# Minibinder mutations against a bacterial transposase DDE domain-containing protein

Target sequence: MYLEKISFHRKKVQILTGKRDQLERMAMGRSPMVAASFMPRRLRPSGPVVYYLSASIKGESRHRYIRRGEVEHWRKRAYTWRRFMKAMALWVKVNKEIEKGLREIGRLRCEALPGGRQVRKG

Starting binder sequence: MSEKEKILKELKKLRKEVENSQLKKLIKKIIKIVKKSPDTKYFKEFLEILKRLVKRMKKRERKS

In silico complex, binder last:
Amino acid sequence: MYLEKISFHRKKVQILTGKRDQLERMAMGRSPMVAASFMPRRLRPSGPVVYYLSASIKGESRHRYIRRGEVEHWRKRAYTWRRFMKAMALWVKVNKEIEKGLREIGRLRCEALPGGRQVRKG
Amino acid sequence: MSEKEKILKELKKLRKEVENSQLKKLIKKIIKIVKKSPDTKYFKEFLEILKRLVKRMKKRERKS
């Protein structure tokens, strides 16, 4: 019973460690990025699409117009940033789950104090 | 100073330097993980990457 539970958590930690390695590789990519969201917007129903970069700096929203000829340049860099931030957020979550798994393995391996629950003769 | 304490000091410094709200919040979460973690090996490499990122962001913000 305890051996089966330990094996389950060990396998779970192994899988999570592989996921963490994958996320680290994604986060360490060399592609250029810009710390902003790419926002397409149509100001009028029949008008052209306008593109902005949007970021929160010191809690304030900032928007910057993208020139039409630069749209793909900034879209790729903003999407790379978006993937980077998602990978880092998942990395945080995976690390928490690894910690939980390791803690549970440690708890299950821990031997109870002699005499069951307490020492009455000592 | 322990390796863990050195990494935490550098992360706290980076968090103060970062003005982008999303990255600032992420660094705060990373600090919490490092405090609880018995192993700091991966965090040294991540720290160097974060330093380079923050340095590049500061140059772009000044020129904008």

All structures and outcomes here are computed, with each verdict resting on a predicted interface's score rather than an experiment.

## Ser21Gln, Lys29Tyr and Ser64Tyr

The variant with Ser21Gln, Lys29Tyr and Ser64Tyr is expected to be a weaker binder than the start, which remains the working design. Originally, binder Ser21 hydrogen-bonds to target Ser56 and Gly59, Lys29 rests against target Val92, and Ser64 grazes target Arg64. The variant cannot be placed reliably, so contacts do not reveal which mutation is responsible.

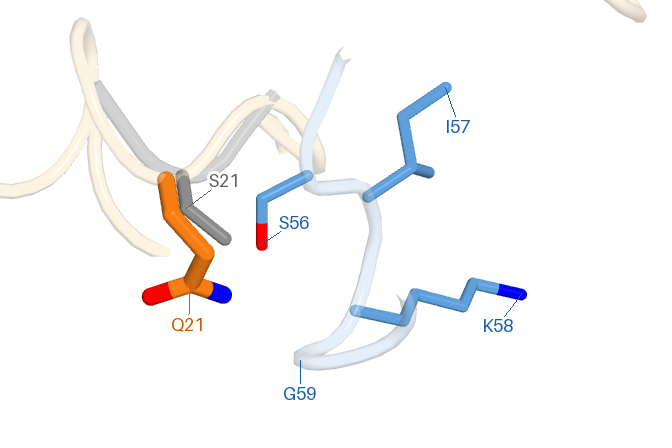
Ser21Gln beside target Ser56 and Gly59, with the old side chain gray, the new one orange and target residues blue. Dashes in these pictures mark polar contacts in a single prediction; the text goes by what most predictions agree on, which may be fewer bonds.

## Asn20Tyr and Phe46Leu

Together, Asn20Tyr and Phe46Leu come out behind in the prediction and are dropped. Binder Asn20 hydrogen-bonds to the backbone of target Ala35, while Phe46 lies against target Glu24, Met88 and Trp91. Losing either the amide or the large ring might matter, but the variant's position is too uncertain to tell.

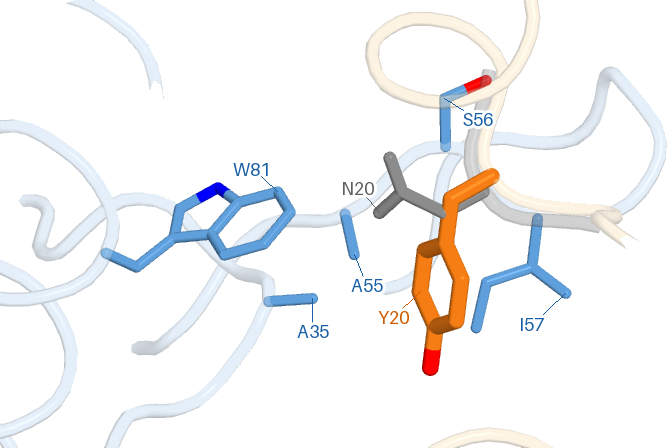
Asn20Tyr with target Ala35, Ile57 and Trp81.

## Phe43Asp

Phe43Asp is predicted to be neutral and is not kept. Aspartate gives up the ring's contact with target Trp91, while binder Ile33 gains one with target Lys96. This helix 3 phenylalanine appears dispensable in the starting design.

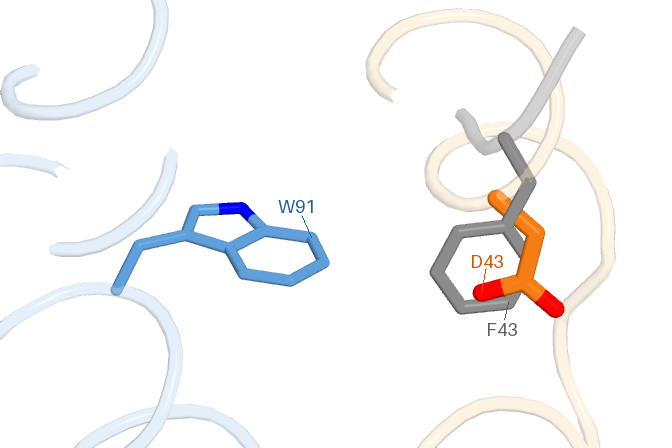
Phe43Asp beside target Trp91.

## Leu23Lys

Leu23Lys is predicted to be severely damaging and is discarded. The leucine, in binder helix 2, only brushes target Trp81 and Met85, and the variant has no dependable placement. A charge may be costly in these nonpolar surroundings, or leucine may support the binder's own fold.

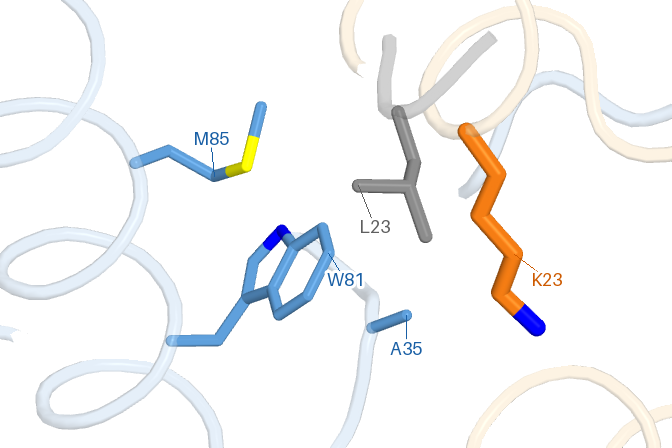
Leu23Lys, overlaid on the earlier design's pose, near target Ala35, Trp81 and Met85.

## Tyr42Pro

Tyr42Pro comes out ahead in the prediction and enters the working design. Tyrosine lies against target Arg20 and Glu24, whereas proline touches only Arg20. Binder Phe43 gains contact with target Asn95, while binder Lys29 and Met57 leave target Val92 and Ala35, respectively. These contacts do not clearly explain the gain, though proline may suit the beginning of helix 3.

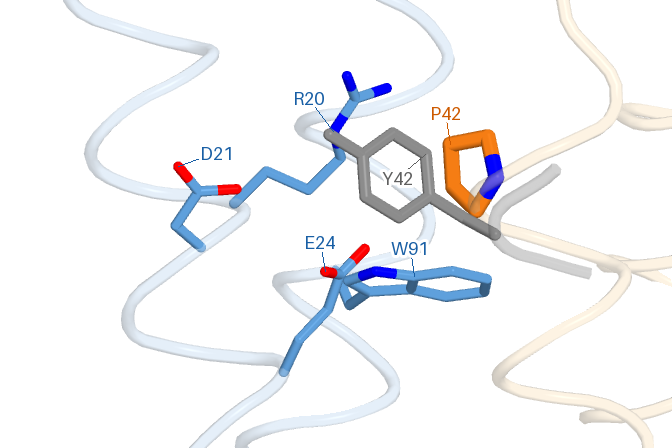
Tyr42Pro with target Arg20, Glu24 and Trp91.

## Phe43Tyr and Leu53Ile

Combining Phe43Tyr with Leu53Ile is predicted to be tolerated without benefit, so neither is adopted. Tyrosine meets target Trp91 and Asn95 just as phenylalanine does, adding no hydrogen bond. Further along helix 3, isoleucine keeps leucine's contact with target Phe84 but loses Trp81.

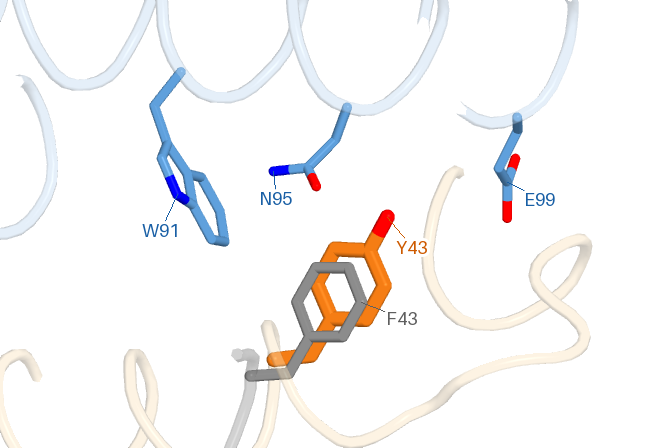
Phe43Tyr near target Trp91, Asn95 and Glu99.

## Asn20Tyr

On its own, Asn20Tyr is inferior by the score and is set aside. This loop residue trades its hydrogen bond to the target's Ala35 backbone for packing against Ala35 and Ile57. Neighboring binder Ser21 also loses its bond to target Gly59, suggesting that the added bulk disturbs the loop's polar contacts here.

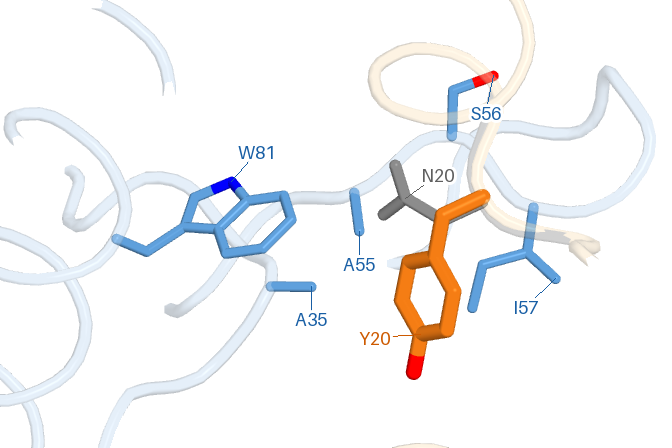
Asn20Tyr beside target Ala35, Ser56 and Ile57.

## Asp39Tyr, Phe43Tyr and Glu45Lys

Asp39Tyr, Phe43Tyr and Glu45Lys are jointly predicted to be beneficial, and all are carried forward. In the binder's loop, Tyr39 reaches target Glu99 and Leu102, where aspartate had no lasting contact. Binder Tyr43 stays against target Trp91 and, like binder Ser37, now hydrogen-bonds to target Glu99. Binder Lys45 replaces a like-charge approach to target Glu24 with a salt bridge. Removing acidic groups near target glutamates plausibly helps, although no mutation can be credited alone.

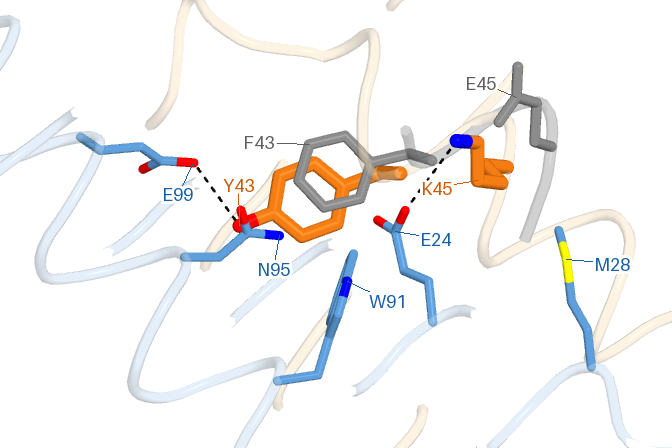
Phe43Tyr and Glu45Lys with target Glu24, Trp91 and Glu99.

## Leu53Val and Glu61Arg

With Leu53Val and Glu61Arg, the variant is expected to be a much stronger binder and becomes the working design. Valine retains target Phe84 and exchanges Trp81 for Met33, while neither residue at binder position 61 makes a persistent contact.

Elsewhere, binder Tyr43 gains a hydrogen bond to target Asn95, and binder Phe46 and Ile49 reach target Val92 and Glu24, respectively. Binder Lys45 loses its salt bridge. The smaller valine may let helix 3 settle better, but its effect cannot be separated from the charge reversal at position 61.

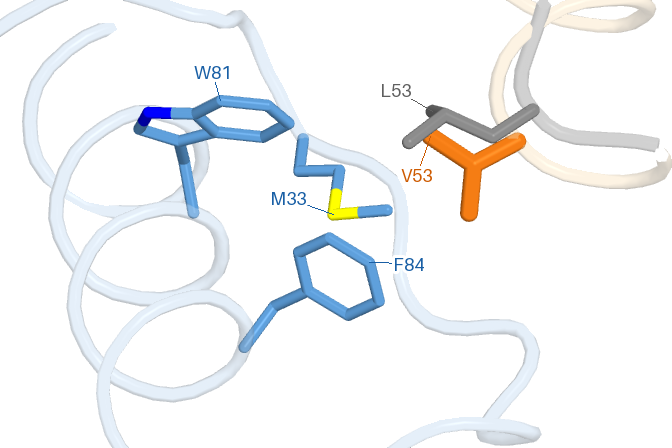
Leu53Val among target Met33, Trp81 and Phe84.

## Glu19Asp

The prediction rates Glu19Asp as neutral, and glutamate stays. The shorter loop residue loses the salt bridge to target Lys58 but preserves packing and a backbone hydrogen bond with it. That salt bridge therefore seems to contribute little.

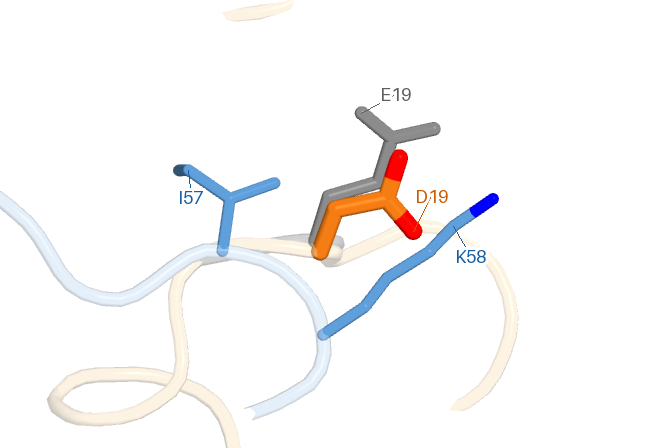
Glu19Asp beside target Ile57 and Lys58.

## Arg56Ile

Arg56Ile is about level by the score and is not retained. The helix 3 arginine hydrogen-bonds to the backbone of target Ser31, whereas isoleucine finds no stable partner. This bond appears optional.

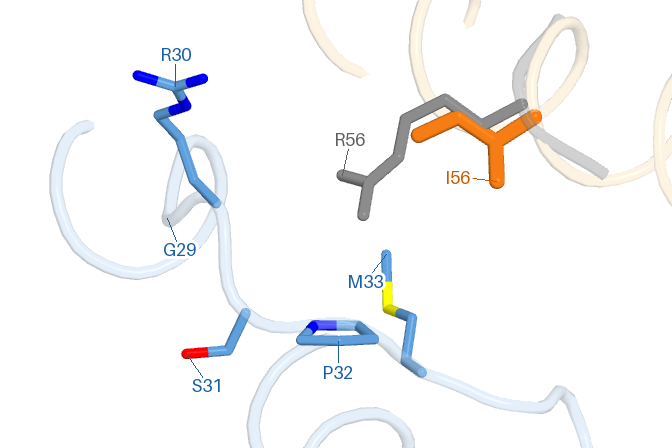
Arg56Ile near the target loop from Gly29 to Met33.

## Leu26Tyr, Glu48Gln and Ile49Phe

The combination of Leu26Tyr, Glu48Gln and Ile49Phe falls far behind in the prediction and is rejected. Binder Tyr26 keeps target Met85 and Met88, adding Val92 and a hydrogen bond to the Met88 backbone. Binder Gln48 loses a faint contact with target Met28, and Phe49 keeps target Ala27, Met28 and Phe84 but loses Glu24 and Met88.

Binder Phe46 and Leu50 also part from target Val92 and Met88, respectively. The larger rings may pry apart a closely fitted surface, though their separate effects are unknown.

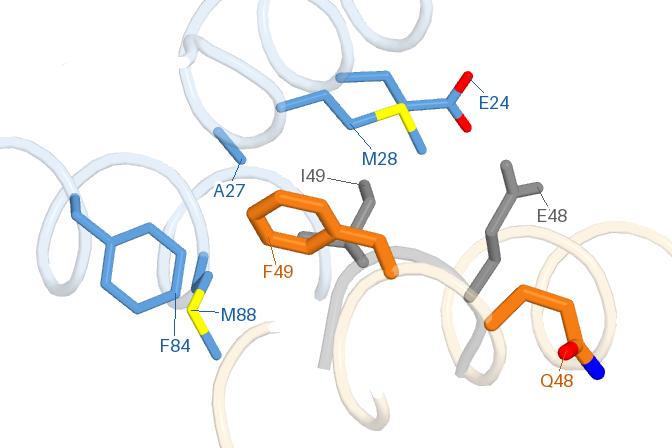
Ile49Phe and Glu48Gln with target Glu24, Met28, Phe84 and Met88.

## Asn20Tyr, Ser21Lys and Tyr39Asn

A much weaker binder is expected from Asn20Tyr, Ser21Lys and Tyr39Asn, so the working design stands. Binder Tyr20 again swaps the hydrogen bond to target Ala35 for packing. Binder Lys21 keeps backbone pairing with target Ser56 but lacks serine's side-chain bonds to Ser56 and Gly59. Binder Asn39 loses target Leu102 and scarcely reaches Glu99. Disturbing both binder loops at once may explain the large drop.

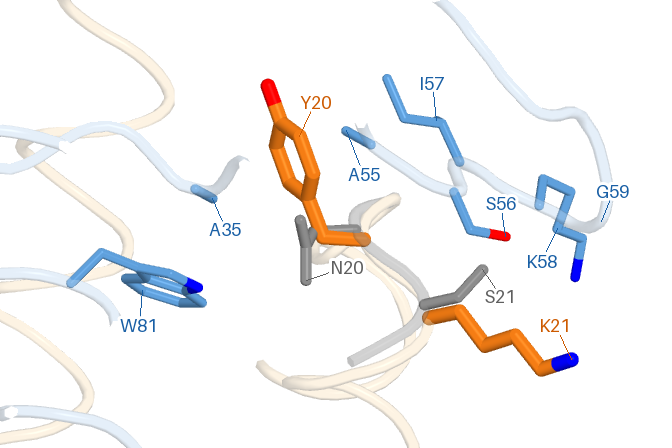
Ser21Lys and Asn20Tyr near target Ala35, Ser56 and Gly59.

## Asn20Tyr, Pro42His and Phe46Leu

Asn20Tyr, Pro42His and Phe46Leu are predicted to be strongly deleterious together and are not adopted. Binder Tyr20 touches target Ala35 without asparagine's hydrogen bond. Binder His42 keeps proline's contacts and adds a hydrogen bond to target Arg20, while Leu46 holds target Met88 and Trp91 but loses Val92. Both variants containing Phe46Leu fare poorly, suggesting that the ring matters, but both also carry Asn20Tyr.

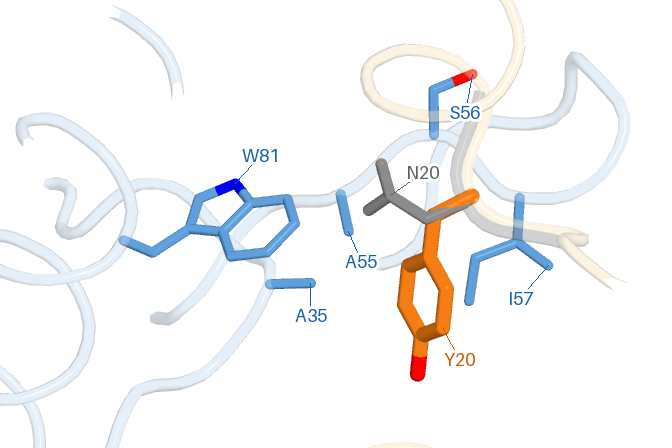
Asn20Tyr alongside target Ala35, Ala55 and Trp81.

## Arg60Val

Arg60Val makes little difference to the prediction and is left out. Arginine, late in helix 3, only skims target Met33, and valine has no consistent contact, so there seems little to lose.

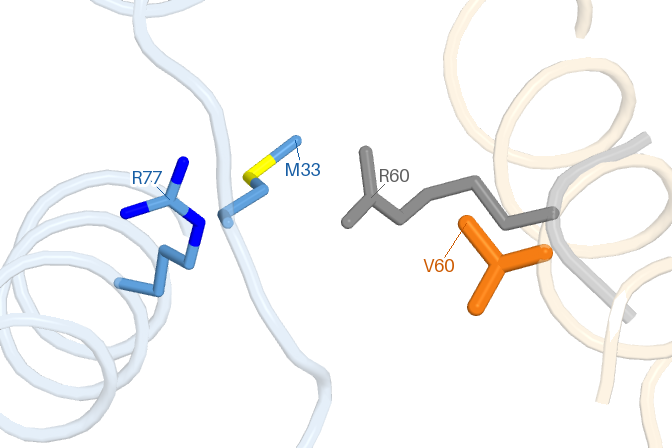
Arg60Val with target Met33 and Arg77.

## Ser21Lys and Pro38Asp

Pairing Ser21Lys with Pro38Asp is predicted to be neutral, leaving the working design unchanged. Lysine again forfeits serine's side-chain bonds to target Ser56 and Gly59, and binder Tyr43 loses its bond to target Glu99. Binder Asp38 forms a salt bridge with target Arg103, where proline had no regular partner. The bridge may offset the losses, or those bonds may matter little.

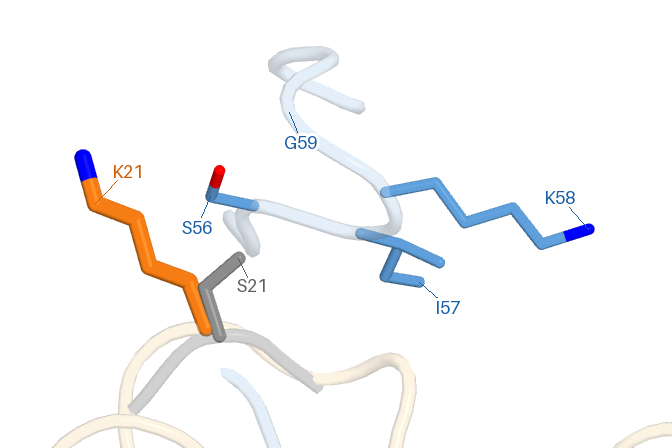
Ser21Lys beside target Ser56, Lys58 and Gly59.

## Asn20Tyr and Ile30Val

Asn20Tyr with Ile30Val roughly ties the working design by the score and is not carried forward. Binder Tyr20 loses the hydrogen bond to target Ala35, and either side chain at position 30 only grazes target Val92. Among other shifts, binder Met57 gains contacts with target Met33 and Ala35. These might compensate, so the cost of Asn20Tyr seems to depend on context.

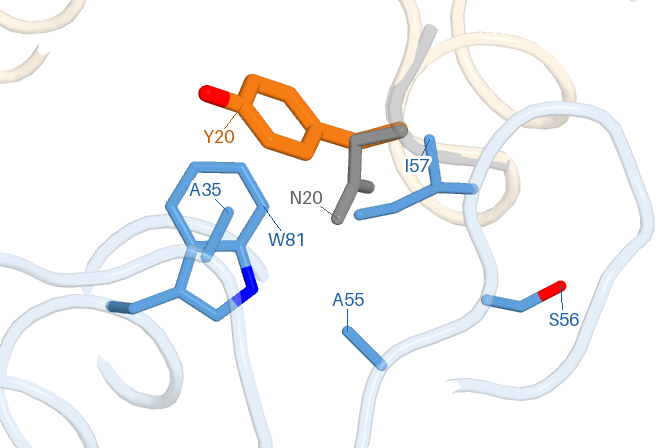
Asn20Tyr near target Ala35, Ser56 and Trp81.

## The final design

The best design overall is the one reached with Leu53Val and Glu61Arg, which also carries Asp39Tyr, Tyr42Pro, Phe43Tyr and Glu45Lys. Its interface is modelled with confidence, and it is expected to be a much stronger binder than the start.

Final sequence: MSEKEKILKELKKLRKEVENSQLKKLIKKIIKIVKKSPYTKPYKKFLEILKRVVKRMKKRRRKS

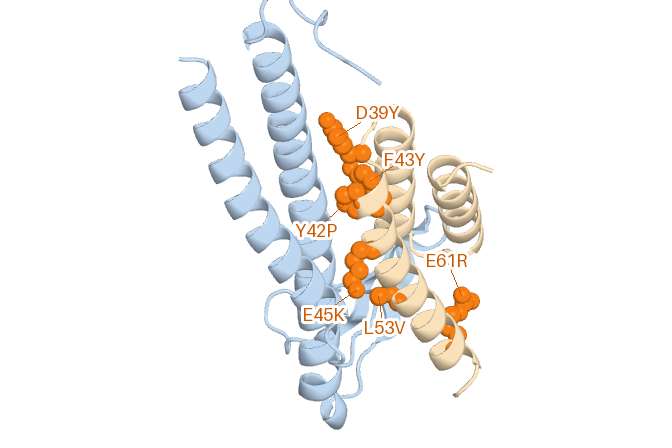
The whole final complex, with the target pale blue, the binder pale orange and side chains that differ from the start as orange spheres.

## What this target wants from a binder

The predictions favor a closely fitted nonpolar center. Binder Leu23, Leu26, Phe46, Ile49, Leu50 and Val53 cover a target surface that includes Met28, Met33, Trp81, Phe84, Met85, Met88, Trp91 and Val92. The preferred combination has an aromatic ring at 46, a small branched side chain at 53 and aliphatic residues at the other positions.

Around that center, they favor proline at binder position 42, tyrosines at 39 and 43 facing target Glu99, and lysine rather than glutamate at 45 near target Glu24. Of these gains, only proline's is isolated. Small polar side chains at binder positions 20 and 21 supply hydrogen bonds to target Ala35, Ser56 and Gly59, although some combinations tolerate their loss.

The predictions argue against lysine at binder position 23 and, less uniformly, tyrosine at 20. Combined mutations also caution against rings at 26 and 49 together, or leucine at 46. The side-chain contacts of binder Glu19, Arg56 and Arg60 each appear expendable.